# A two-helix minibinder against a DUF4864 protein

Our starting design is a 63-residue minibinder whose two helices lie against a DUF4864 domain-containing protein from Roseobacteraceae.

Target: MKQMLLTFLIVIGFAVGAGAEQNGKDGVAPQIEAVIDQQMRAFQSDDYVAAFGYAADNIRRMFGTAENFGEMVKRGYPMVHRPAEVRFGAMRQDGGAVWQRVLVRDGAGAFFALDYLMVPTEAGWRIAAVTLVGAPESA

Starting binder: MTEKEQIIASFEQIIRNIKQYFGYLVKEKLKNGEKVDDELIKDEEDFIEFVKKHEEKFIEENQ

The predicted pose of the binder on its target:
Amino acid sequence: MKQMLLTFLIVIGFAVGAGAEQNGKDGVAPQIEAVIDQQMRAFQSDDYVAAFGYAADNIRRMFGTAENFGEMVKRGYPMVHRPAEVRFGAMRQDGGAVWQRVLVRDGAGAFFALDYLMVPTEAGWRIAAVTLVGAPESA
Amino acid sequence: MTEKEQIIASFEQIIRNIKQYFGYLVKEKLKNGEKVDDELIKDEEDFIEFVKKHEEKFIEENQ
């Protein structure tokens, strides 16, 4: 018991030591993933005020209110409104912005690839666009 | 592009995403042996109109 726990801690120590300082792209990945995850959690509880707060200024200016934004998401991005499974894919730097691939499975098991355009602001990262990538895949 | 032009382009991109998603829904109905009913077609048209109304409002407010 104690020897296995010490061995486990040594293995964890290797992982920590192998986690040398990330470059700028790697250093922002947890922050971007958290913003996207928090917005999706807000959608799952129909908290459109909270969800709208994660949108960048361009989205806020496009729809004006959380209610209009929520209607857009419910009707046009139902896989974002009610995801069954979410995974983060590749990230691509684009100037000061980042494109984050998000893989979503809906309640019927259909698979969607989405690209999230993330922009930095004084309040943190915000979602400026969500683009459906290619044809969705059936369950 | 100006910020106004970028936001207008964002509305057009959302409309393209809508058409792509509803194209998927049509394909799924046909794959399952279902007919594409008027309700699905109307939903797409109404949703595109919803987005276009917001685009028009944005353009008006940012003359």

Helix 1 runs from the target's helical N58, R61 and M62, past the strand holding V130 to L132, to the loop around P136. Helix 2 covers the target's helical surface from R75 back to R61. Every structure and binding change here is predicted by computation, and none is confirmed by measurement.

## The middle of helix 1

Q: Which way does predicted affinity move with F11V/Q13R/N17D/F22Y?

A: Downward from the start. The smaller V11 still meets the target's M62, while R13 and Y22 only graze the target. D17 keeps a hydrogen bond to the target's Y77, gives up one to the V130 backbone, and bonds to T131 and the L132 backbone. These contacts do not explain the decline, and no single mutation can be blamed.

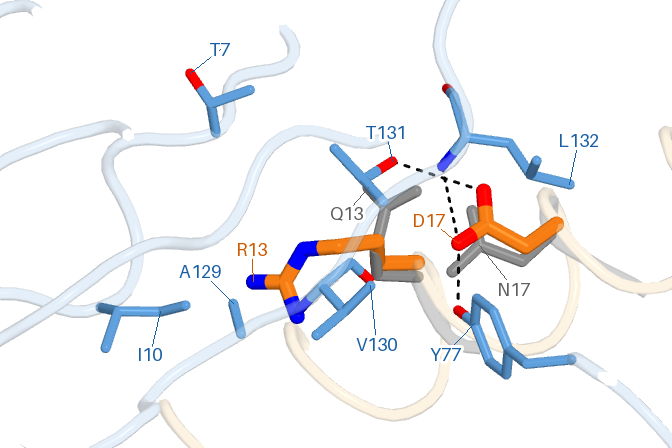
N17D and Q13R near the target's Y77, T131 and L132, with the old binder overlaid on the new pose, old side chains gray, new ones orange and target residues blue. In every panel, a dashed line is a polar contact in that particular model; the discussion ignores those that don't recur across predictions.

Q: Is F11W expected to give the target a stronger partner than the running best?

A: No, a far weaker one. The binder's F11 rests against the target's M62, and with tryptophan there is no reliable model of the complex. The larger ring may not fit.

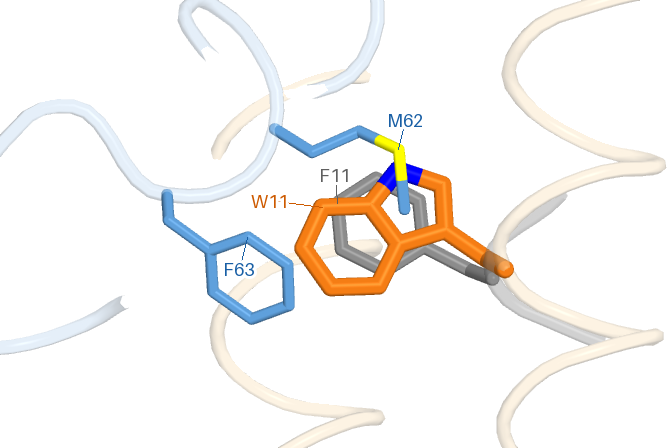
F11W beside the target's M62 and F63.

Q: What consequence does Y21F have for modelled binding?

A: It becomes much weaker. The binder's Y21 nestles among the target's P78, M79 and F112, whereas the variant cannot be placed with confidence. Only a hydroxyl is removed, so it appears to matter, although no hydrogen bond is seen that would explain why.

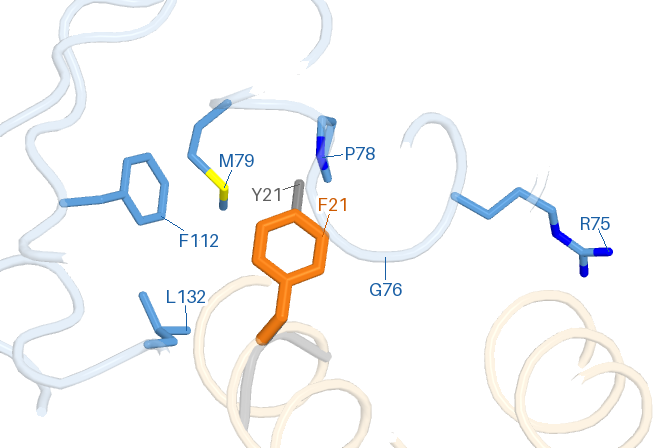
Y21F among the target's P78, M79 and F112.

## The two ends of the binder

Q: Where does computed affinity go with I7Q?

A: Sharply down. The binder's I7 lies against the target's N58, R61 and M62, and the glutamine variant finds no dependable pose. A polar amide is probably a poor cover for methionine and the hydrocarbon stem of arginine.

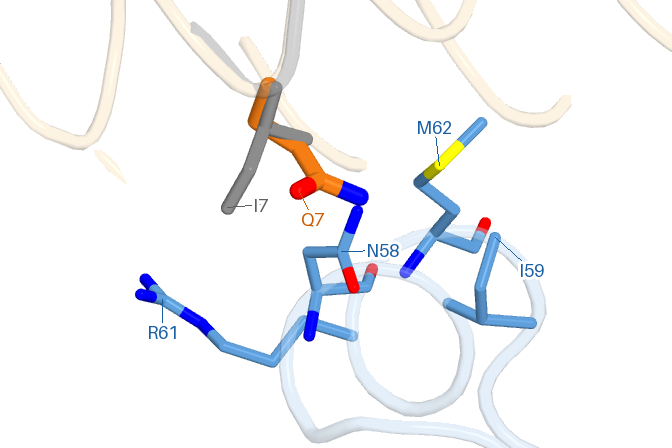
I7Q, overlaid on the earlier pose, by the target's N58, R61 and M62.

Q: Does F58K make a stronger predicted partner?

A: No, a much weaker one. The binder's F58, on helix 2, only brushes the target's R61, yet replacing it leaves the complex uncertain. Lysine could be repelled by that arginine, or the ring itself could be needed.

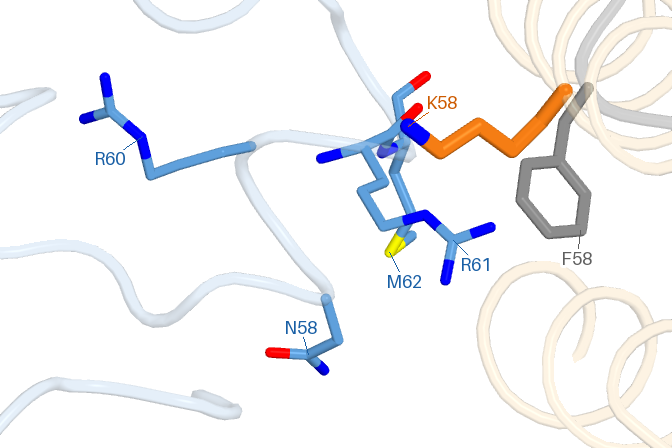
F58K, overlaid on the earlier pose, near the target's R61 and M62.

Q: What does F58A do to predicted binding?

A: It weakens greatly, again without a trustworthy pose. Alanine is uncharged, so repulsion cannot explain both results. Perhaps the binder's F58 braces its two helices, which would matter more than its light touch on the target suggests.

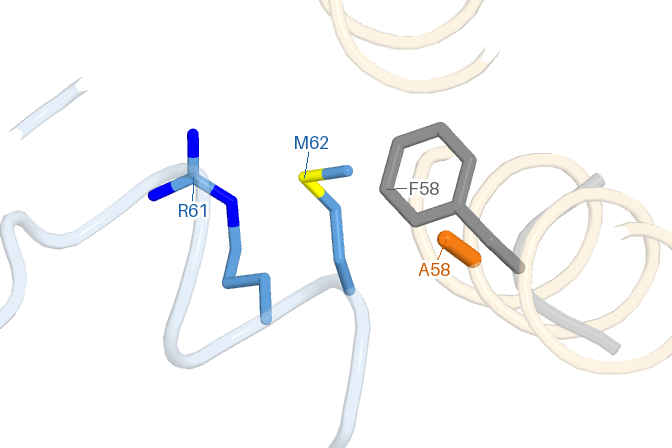
F58A near the target's R61 and M62.

## Along the target's strand and loop

Q: In which direction does N17D alone move predicted affinity?

A: Steeply upward, and this variant becomes the running best. The binder's N17 hydrogen-bonds to the target's Y77 and the V130 backbone. D17 keeps the Y77 bond, switches to the L132 backbone, and fits against Y77, T131 and L132. The binder's F11 also reaches the target's F63.

A carboxylate is a strong hydrogen-bond acceptor, which plausibly suits a tyrosine hydroxyl and a backbone NH. In our first variant, the accompanying mutations apparently outweigh this benefit.

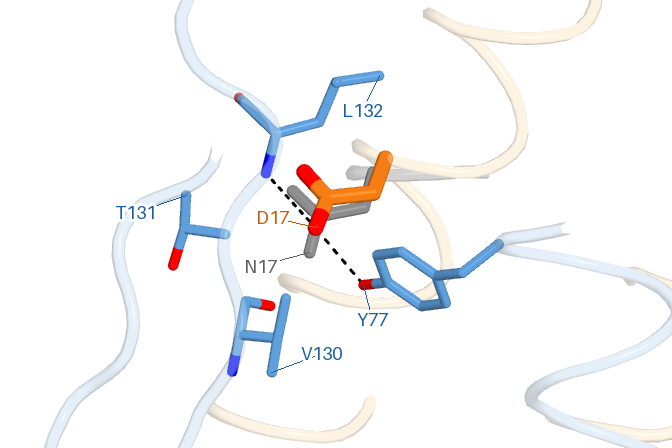
N17D with the target's Y77, V130, T131 and L132.

Q: Would Y24N give the target a stronger modelled partner than this running best?

A: No, a far weaker one. The binder's Y24 spreads over the target's F112, P136 and S138, while asparagine merely skims A135 and P136. The binder's D43 also loses its backbone hydrogen bond with the target's R75. Phenylalanine and proline stack well with aromatic rings, and a short amide probably cannot substitute.

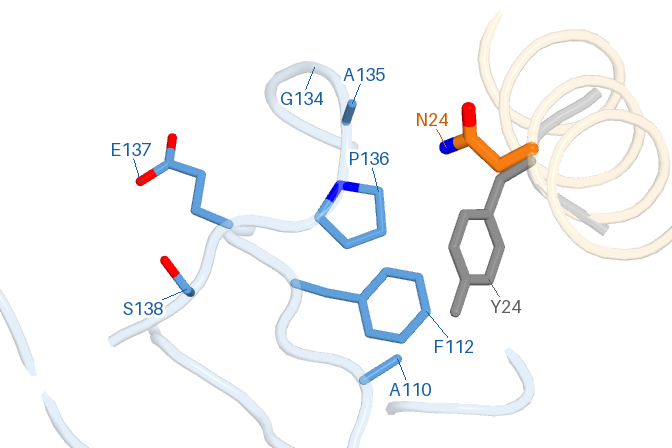
Y24N by the target's F112, A135, P136 and S138.

## Around the target's helices

Q: How is binding expected to respond to E3M/I7V/D43A/F58V?

A: It becomes much weaker. The binder's E3 forms a salt bridge with the target's R61, though it also sits near the like-charged D57. Neither M3 nor V7 holds a steady target contact, and A43 loses the hydrogen bond to the target's R75. V58 does reach the target's M62, but this end of helix 1 seems to lose its grip. We cannot divide the cost among the mutations.

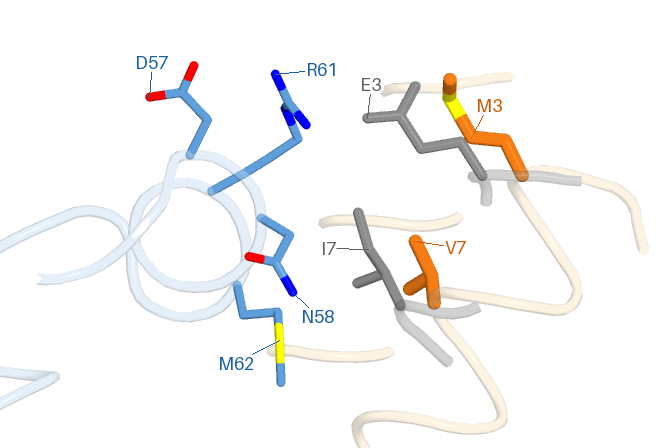
I7V and E3M near the target's D57, N58, R61 and M62.

Q: Which way does modelled affinity move with I7K?

A: Far downward. K7 leaves isoleucine's site at the target's N58, R61 and M62 and forms a salt bridge with the target's D94. The binder's A9 now meets the target's M62, A128 and A129, while its E3 and S10 lose their partners. The helix appears to shift, so a new salt bridge can accompany a poorer fit. As with glutamine, losing the hydrophobic side chain is the likely cost.

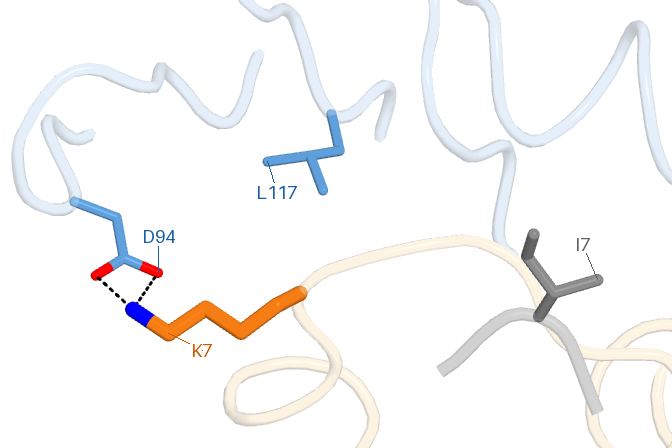
I7K with the target's D94 and L117, the old binder overlaid on the new pose.

Q: Is S10T/F11H/Y21L/F47Y predicted to make a stronger partner?

A: No, a far weaker one, with no convincing pose. In the running best, the binder's S10 and F11 cover the target's M62, Y21 meets P78, M79 and F112, and F47 meets M72, R75 and G76. A more polar ring at 11 or the missing ring at 21 could hurt, but neither is isolated here.

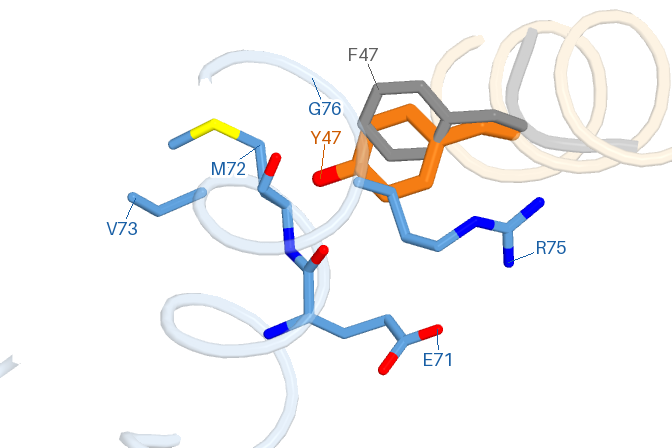
F47Y, overlaid on the earlier pose, by the target's M72, R75 and G76.

Q: What follows for computed binding from E3D/F11Y/I14V/K31Q?

A: It weakens greatly. The shorter D3 loses the salt bridge to the target's R61, and V14 makes only glancing contacts where isoleucine fits against the target's F63 and M72. Y11 hydrogen-bonds to the target's M62 backbone but leaves F63, and Q31 bonds to the target's S138. Elsewhere, the binder's I7 parts from M62 and its N62 from R61. The new hydrogen bonds apparently cannot repay the combined losses.

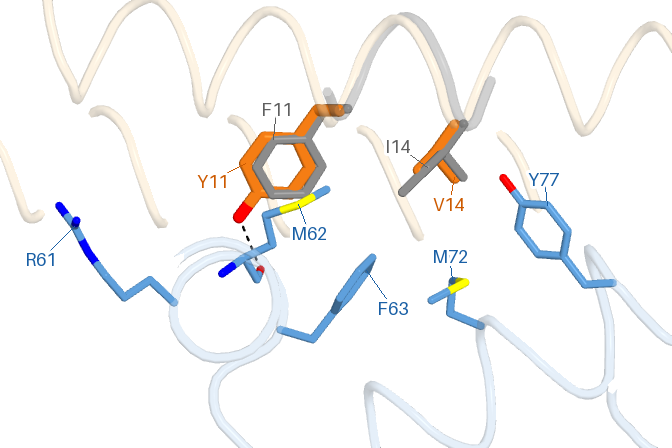
F11Y and I14V near the target's M62, F63 and M72.

## Polar positions on helix 1

Q: Where does predicted affinity head with D17L?

A: Sharply down, and the binder's placement becomes uncertain. Leucine is about the size of aspartate, but its side chain cannot hydrogen-bond to the target's Y77 or L132 backbone. This site seems to need polar chemistry as well as shape.

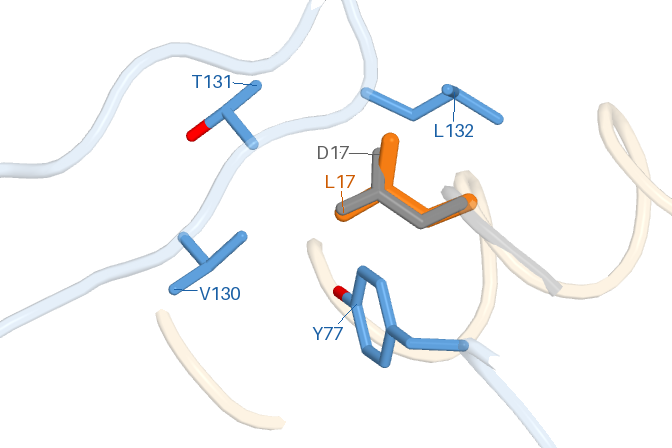
D17L, overlaid on the earlier pose, by the target's Y77, T131 and L132.

Q: Does S10Q offer the target a stronger computed partner?

A: Yes, and it joins N17D in the running best. The binder's S10 simply rests against the target's M62. Glutamine keeps that contact and adds hydrogen bonds to the target's N58 and the A128 backbone. Its extra length likely lets it bridge the target's helix and strand.

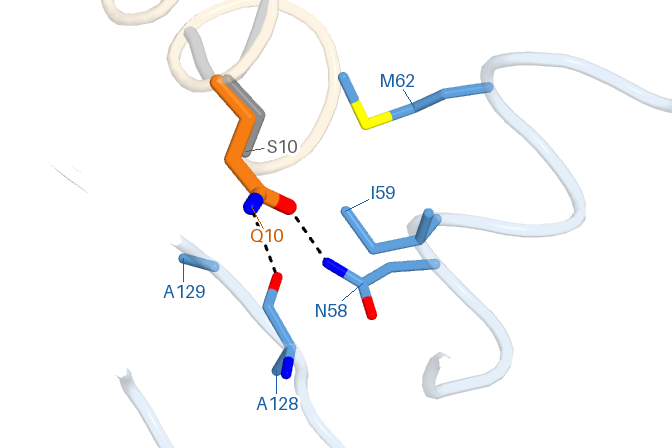
S10Q with the target's N58, M62 and A128.

Q: What consequence does Q6I have for predicted binding?

A: Essentially none, so Q6 stays. Neither side chain at binder position 6 makes lasting contact with the target, and the added hydrophobic surface presumably has nothing to cover.

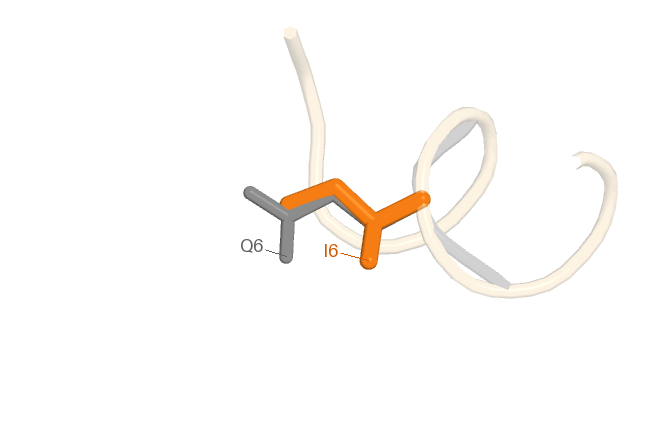
Q6I, with no target residue close enough to be drawn.

## Across both helices

Q: Which direction does expected affinity take with A9L/Y24F/F47A/H54M?

A: Upward, and all four are carried forward. F24 keeps tyrosine's contacts with the target's F112 and P136 and adds A110, E137 and S138. A47 retains only the target's R75, leaving M72 and G76, which the binder's I14 and I18 now touch. M54 replaces histidine against the target's F63 and N68, and L9 stays off the interface.

The binder's Q10 also reaches the target's I10, while Q20 loses hydrogen bonds to the target's L132 and A135 backbone. Shrinking position 47 may let helix 1 settle closer, but the credit belongs to the set.

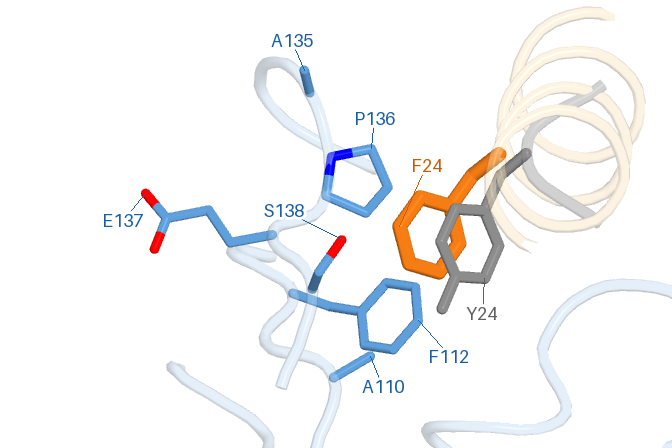
Y24F against the target's A110, F112 and P136 to S138.

## What this target wants

The best design overall carries A9L/S10Q/N17D/Y24F/F47A/H54M. It has a confidently modelled interface and is predicted to bind far better than the start.

Final binder: MTEKEQIILQFEQIIRDIKQYFGFLVKEKLKNGEKVDDELIKDEEDAIEFVKKMEEKFIEENQ

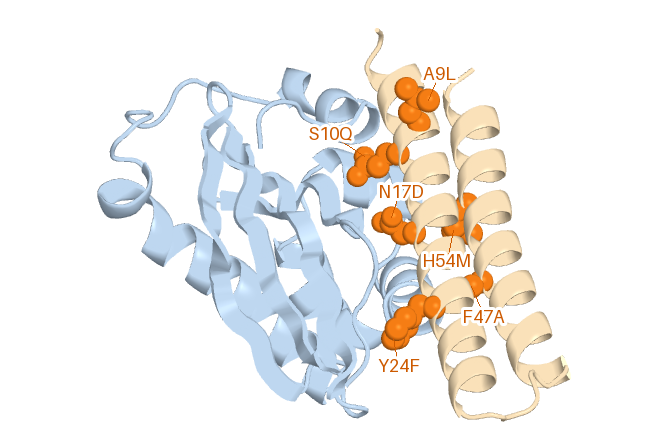
The whole final complex, target pale blue and binder pale orange, with side chains that differ from the start as orange spheres.

The predictions favor hydrophobic side chains over the target's M62, F63 and M72, supplied by the binder's I7, F11 and I14 and, on helix 2, F50 and M54. They favor aromatic rings around the target's P78, F112 and P136: specifically tyrosine at binder position 21, and phenylalanine or tyrosine at 24.

The clearest predicted gains come from well-placed polar groups: aspartate at 17 for the target's Y77 and L132 backbone, and glutamine at 10 for the target's N58 and A128 backbone. The binder's E3 keeps its salt bridge to the target's R61, though it is never tested alone.

The predictions argue against glutamine or lysine at binder position 7, tryptophan at 11, leucine at 17, phenylalanine at 21 and asparagine at 24. They also favor keeping the binder's F58, however little it touches the target.